# Designing a nanobody against a Pseudomonas DUF1652 protein

Target, a DUF1652 domain-containing protein from the Pseudomonas syringae group: MYSKPDLQRILETAFSPSRCECVMAANDTFSVKLLNPESGDLQLYVTGMPLSELSTSRSIARLVLSLKEQRDLMGQMELSMKRLG

Starting nanobody, numbered sequentially along the chain: QVQLQESGGGLVQAGGSLRLSCAASGSIYLFVRLGWYRQAPGKQREFVAISVATLTDYAGSVKGRFTISRDNAKNTVYLQMNSLEPEDTAVYYCNVRRSSTDYWGQGTQVTVSA

Predicted complex (target, then binder):
Amino acid sequence: MYSKPDLQRILETAFSPSRCECVMAANDTFSVKLLNPESGDLQLYVTGMPLSELSTSRSIARLVLSLKEQRDLMGQMELSMKRLG
Amino acid sequence: QVQLQESGGGLVQAGGSLRLSCAASGSIYLFVRLGWYRQAPGKQREFVAISVATLTDYAGSVKGRFTISRDNAKNTVYLQMNSLEPEDTAVYYCNVRRSSTDYWGQGTQVTVSA
């Protein structure tokens, strides 16, 4: 079982080079905000995830992979929309 | 394996509104893409709306009238449909995608009368 400071450190290092702003809310949920480290532009923002997702290394890895996939897809969609626009 | 259950469809007069819900048996925030599609009789299934995290996009025919939203804590995806037209009559399907796998609901009928 990871402490909240350990969980925050794990998440913040998992998304390098993206800057991760991770917030543990009082209602046993957390949020993840990923930012471009140079421009500060938002890459991904997900809220309302239950802290139970962070209870094991397996569930943490699953979540990290999923959020990285979402970040990559958002980037592709934003590029596609710019080219169409 | 994820199960999706749509609800909120029905018969409505033109100009009216409906809100569709899609309850997921699993955590929707683990899916890279959430979406709504529709299929009218005799037509191919067509894109309506998608959500990737905070990014949303819509088919041109529904932009400004329909809004996709989500509640991660309730594992539910929504489609708010305003200013409905007879051309919106279709079976509406909820879709979620993880990696390369799509999951679909059973569909809910929306019928818009003139």

All structures and outcomes here are computed predictions, unverified by experiment.

## 1. Y29D

Problem: What does Y29D, in the binder's CDR1, do to the starting design?

Solution: Computed binding drops sharply, and the mutant has no reliable pose. Y29 lies against target M49, P50, E53 and L63, hydrogen-bonds to E53, and bonds through its backbone to Q70. Aspartate probably loses that packing and repels E53.

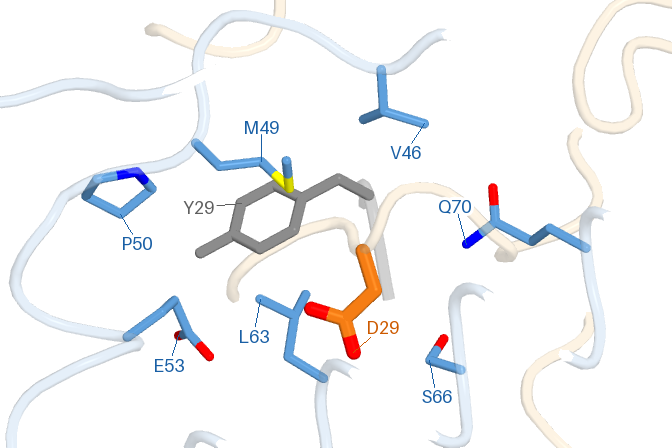
Y29D laid onto the earlier pose near target M49, P50, E53 and L63, with the old side chain gray, the new orange and target residues blue. The close-ups each come from a single predicted structure, whose polar contacts are dashed; the description keeps to bonds found in a majority of the models.

## 2. A53R

Problem: How does A53R, in CDR2, fare?

Solution: It is far inferior by the score. A53 only grazes target L44, Y45, V46, Q70 and M74. The mutant cannot be placed reliably, suggesting too little room for arginine.

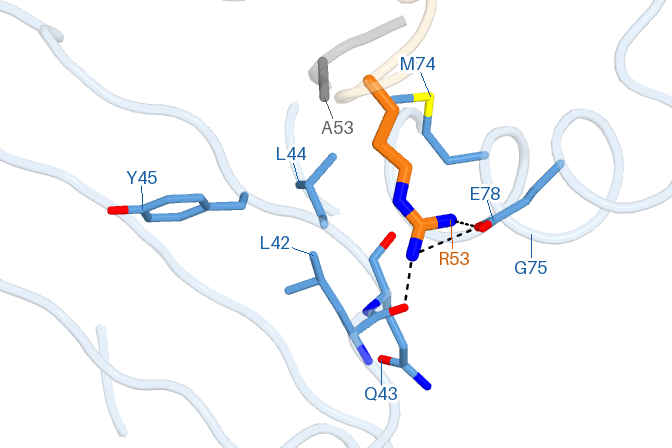
A53R near target L44, Y45 and M74.

## 3. Y29K

Problem: What happens with the positively charged Y29K?

Solution: It is expected to reduce affinity, and the pose is uncertain. Lysine could pair with target E53, but apparently cannot replace the ring's packing on M49, P50 and L63.

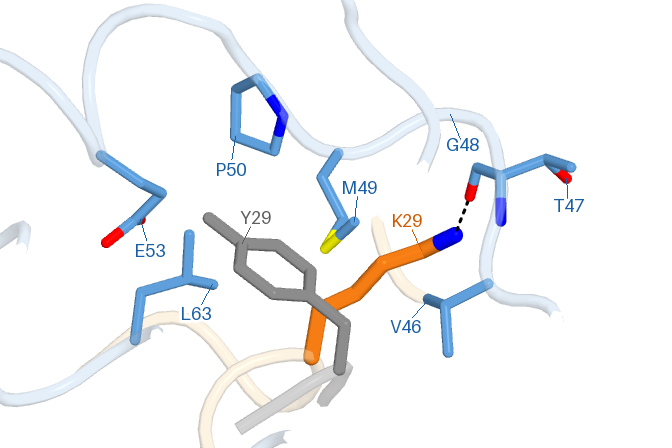
Y29K near target M49, P50, E53 and L63.

## 4. V32I

Problem: What does V32I, which adds a carbon in CDR1, do?

Solution: Computed binding holds level. Both side chains touch target E69, Q70 and L73. Elsewhere, binder I50, L55 and S99 lose contacts with target M77, M81 and E69, respectively.

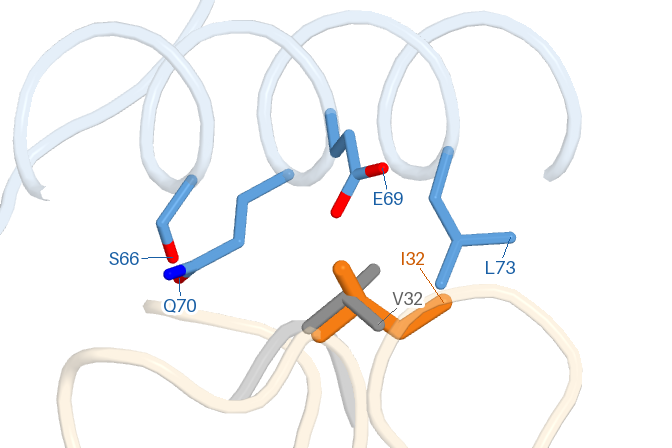
V32I beside target E69, Q70 and L73.

## 5. I50V

Problem: How does the shortening substitution I50V, in CDR2, compare?

Solution: The score is about even. Valine barely reaches target M77, on which isoleucine rests, and binder S99 loses its backbone hydrogen bond to E69. Neither loss appears costly.

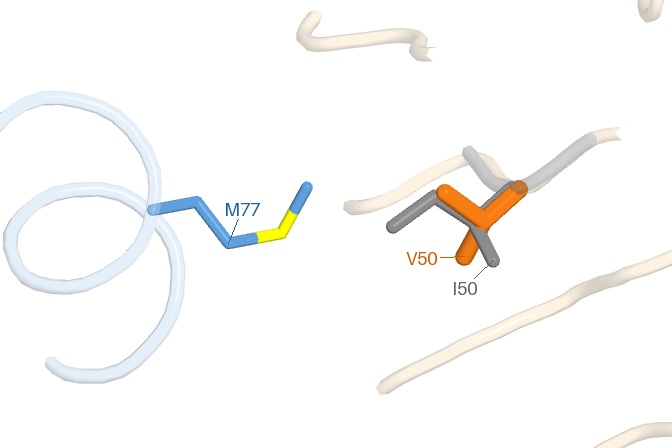
I50V beside target M77.

## 6. I50M

Problem: And I50M, at the same position?

Solution: It is expected to enhance affinity and becomes the incumbent. Both residues meet target M77, so the contacts leave the gain unexplained. Flexible, unbranched methionine may simply fit more comfortably.

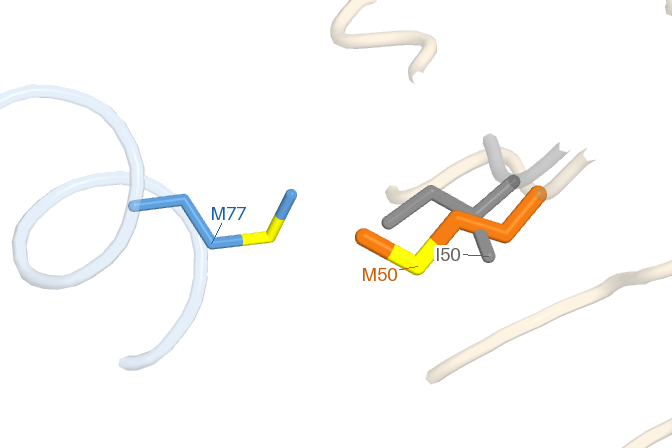
I50M beside target M77.

## 7. V52A

Problem: What does V52A, in CDR2, do alongside M50?

Solution: Computed binding goes down. Valine nestles against target L73, M74 and M77, whereas alanine only brushes the two methionines. Binder L55 also loses target M81. In this background, the lost hydrophobic contact probably matters.

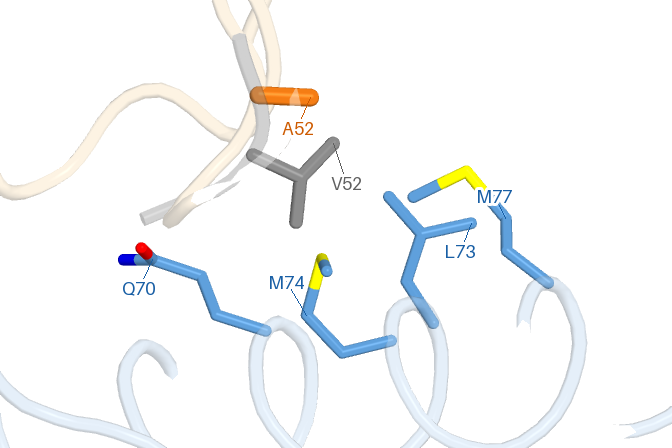
V52A beside target L73, M74 and M77.

## 8. F31Y

Problem: How does F31Y, which adds a hydroxyl in CDR1, fare?

Solution: Predicted affinity is essentially unchanged. Either ring only skims target S66 and Q70, so the hydroxyl seems to add little.

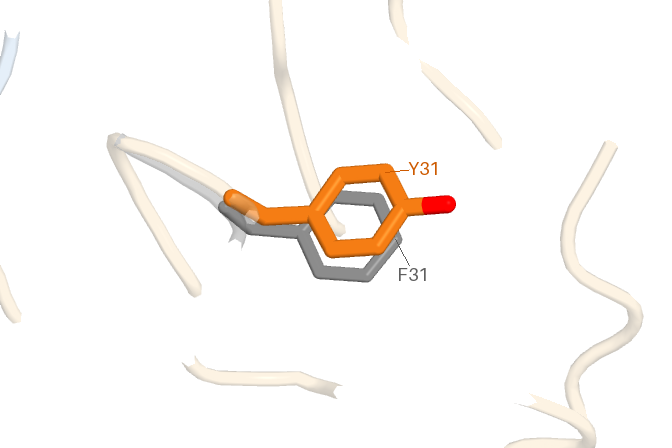
F31Y, with no target residue close enough to draw.

## 9. F31L

Problem: What about F31L, which removes the ring?

Solution: This mutant is inferior by the score. The faint contacts with target S66 and Q70 persist and do not explain why. Since tyrosine is tolerated, an aromatic ring may support the binder's own loop.

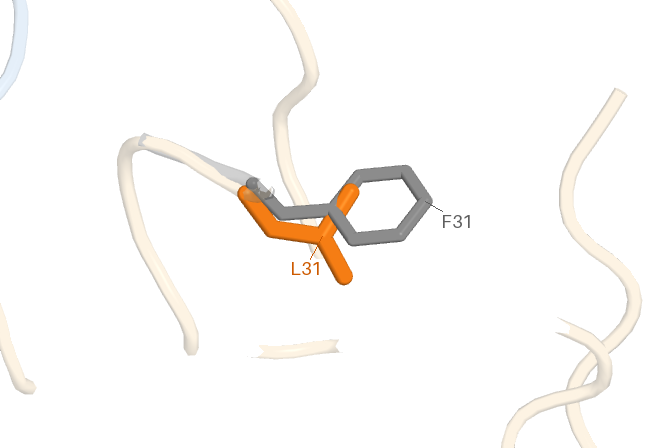
F31L, with no target residue near enough to show.

## 10. V52A and T101G

Problem: What happens when V52A is paired with T101G in CDR3?

Solution: The pair is expected to reduce affinity. A52 again loses target L73 and barely reaches M74 and M77, while binder position 101 has no lasting target contact either way. The result resembles V52A alone.

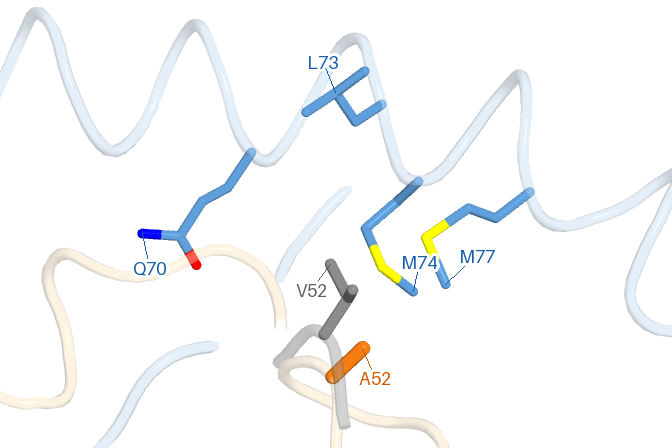
V52A near target Q70, L73, M74 and M77.

## 11. T54Q and R98N

Problem: How do T54Q in CDR2 and R98N in CDR3 perform together?

Solution: Computed binding rises greatly, making this the incumbent. T54 only grazes target Y45 and M74. The longer glutamine lies against L42, L44, Y45 and M74 and hydrogen-bonds to the backbone of Y45, a target strand residue. Neither R98 nor N98 holds a target contact. Q54 is thus the likelier cause, though neither substitution is tested alone.

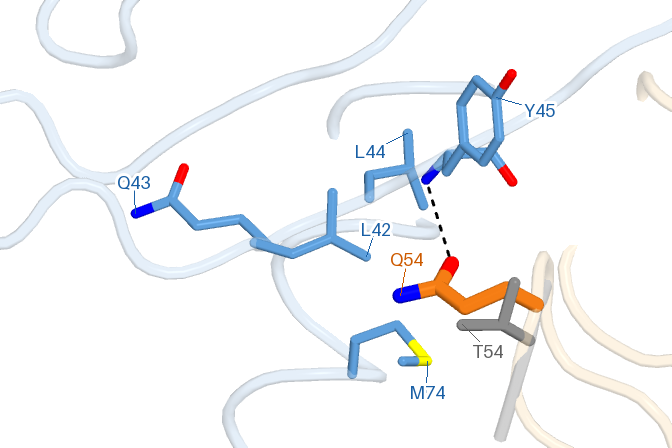
T54Q among target L42, L44, Y45 and M74.

## 12. V52A

Problem: What does V52A do with Q54 and N98 present?

Solution: It is now superior by the score and joins the incumbent. Alanine rests on target M77 but gives up L73 and M74, which does not explain a gain. Perhaps a smaller residue lets CDR2 settle around the new Q54 contacts. A substitution's effect can reverse with its background.

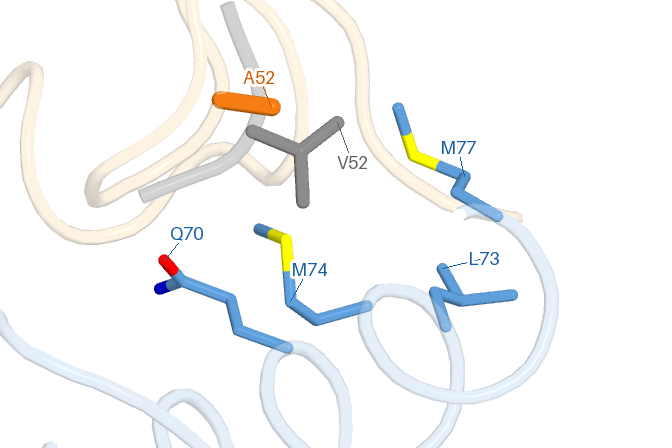
V52A next to target L73, M74 and M77.

## 13. V32I and L55R

Problem: How does V32I fare with L55R in CDR2?

Solution: Computed binding barely moves, so the incumbent stays. I32 keeps valine's contacts with target Q70 and L73. R55 lies on M77, whereas leucine lies on M74, and binder A52 loses M77. Contacts seem rearranged without net benefit.

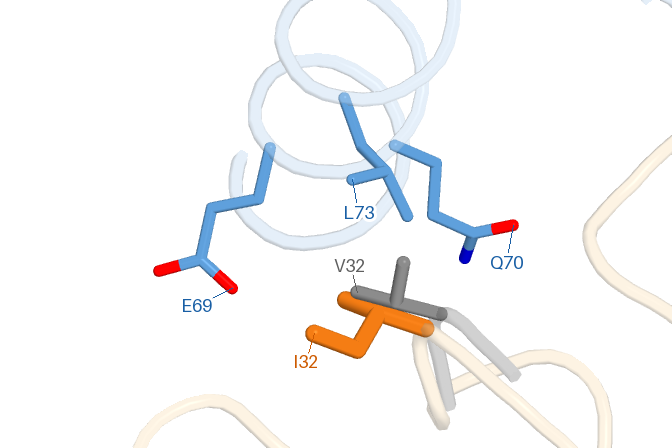
V32I near target E69, Q70 and L73.

## 14. S27N and A53I

Problem: What follows from S27N in CDR1 together with A53I?

Solution: They are expected to reduce affinity greatly, and no dependable pose emerges. Binder S27 barely meets target E53, while A53 sits against L44. Crowding at position 53 would agree with A53R, but S27N may contribute.

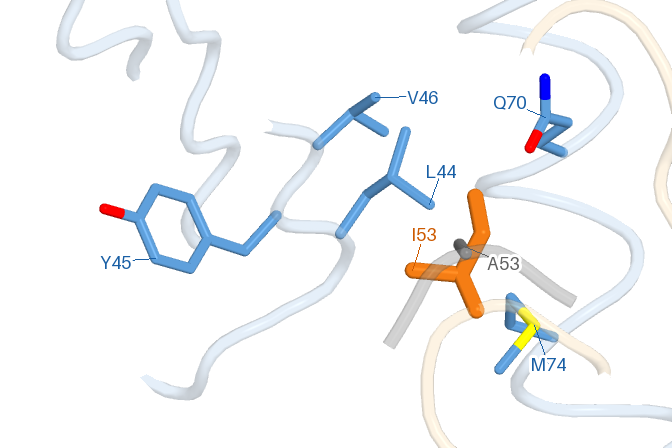
A53I among target L44, Y45, V46, Q70 and M74.

## 15. S27F and Y29R

Problem: How does the CDR1 pair S27F and Y29R compare?

Solution: It is far inferior by the score, with no trustworthy pose. Losing Y29's packing and its hydrogen bond to target E53 is a plausible cause, as in earlier mutants. Bulky F27, replacing a serine at the interface edge, could also interfere.

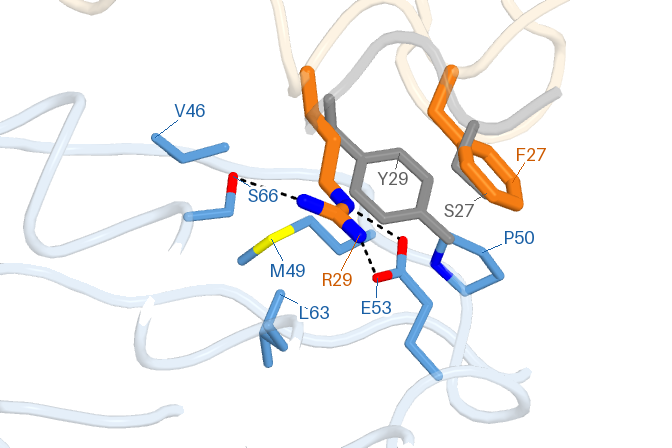
Y29R and S27F near target M49, P50, E53 and L63.

## 16. L30W and L55K

Problem: What do L30W in CDR1 and L55K do together?

Solution: Computed binding falls steeply, and the pose becomes uncertain. In the incumbent, L30 touches target R62 and L63 and its backbone hydrogen-bonds to S66, while L55 covers M74. The mutant containing R55 holds level, so oversized tryptophan is the stronger suspect, though unproven.

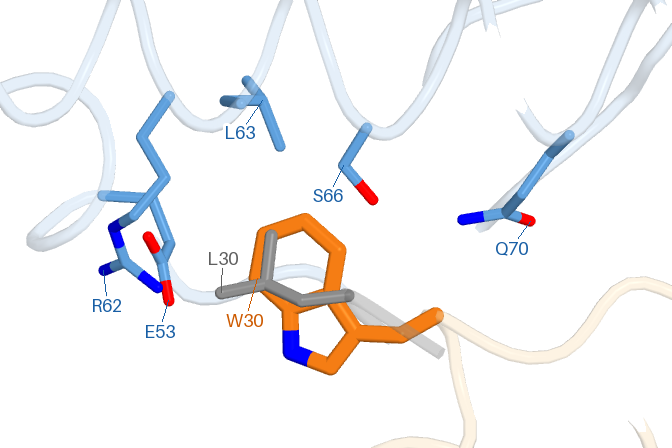
L30W near target R62, L63 and S66.

## 17. L30F and S99R

Problem: What results from L30F with S99R in CDR3?

Solution: The score roughly ties with the incumbent's, and neither substitution is kept. F30 touches target E53, R62, L63 and S66 but lacks the backbone bond to S66. R99 replaces serine's hydrogen bond to target E69 with packing and a salt bridge. Gains and losses may cancel.

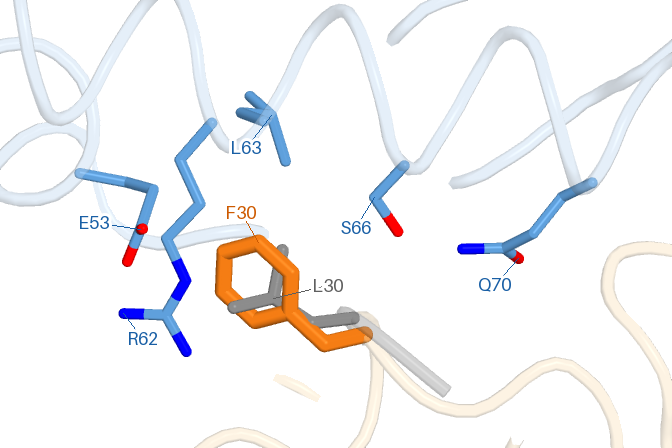
L30F near target E53, R62, L63 and S66.

## What this target wants

The best design is mutant 12, carrying I50M, V52A, T54Q and R98N: QVQLQESGGGLVQAGGSLRLSCAASGSIYLFVRLGWYRQAPGKQREFVAMSAAQLTDYAGSVKGRFTISRDNAKNTVYLQMNSLEPEDTAVYYCNVRNSSTDYWGQGTQVTVSA

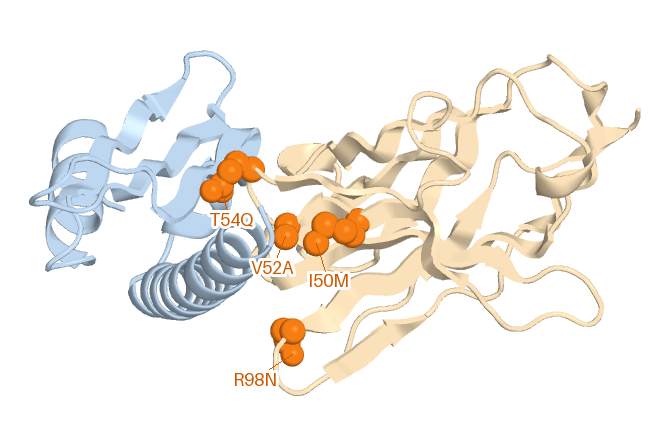
The final complex, with the target pale blue, the binder pale orange and side chains that differ from the start as orange spheres.

This design is far superior to the start by the score, and its interface is predicted with moderate confidence.

In CDR1, the predictions favor tyrosine at 29, covering target M49, P50 and L63 and hydrogen-bonding to E53. They favor moderately sized hydrophobic residues at 30, against target R62 and L63, and at 32, against Q70 and L73. Position 31 does best with an aromatic ring, despite little target contact.

In CDR2, they favor methionine at 50, alanine at 53 against target L44, and glutamine at 54, adopted together with N98. In the final model, Q54 touches target L42, L44 and M74 and hydrogen-bonds to E78 and the Y45 backbone. Alanine at 52, against target M77, is favored only with Q54 and N98 present. Binder L55 covers target M74, though arginine appears tolerable there.

Hydrogen bonds complete the modelled interface: binder framework residues N72 and A73 reach the backbone of target T47 and G48, and binder S99 reaches target E69.

The predictions argue against charged residues at binder position 29, bulk at 53, leucine at 31 and, less certainly, tryptophan at 30.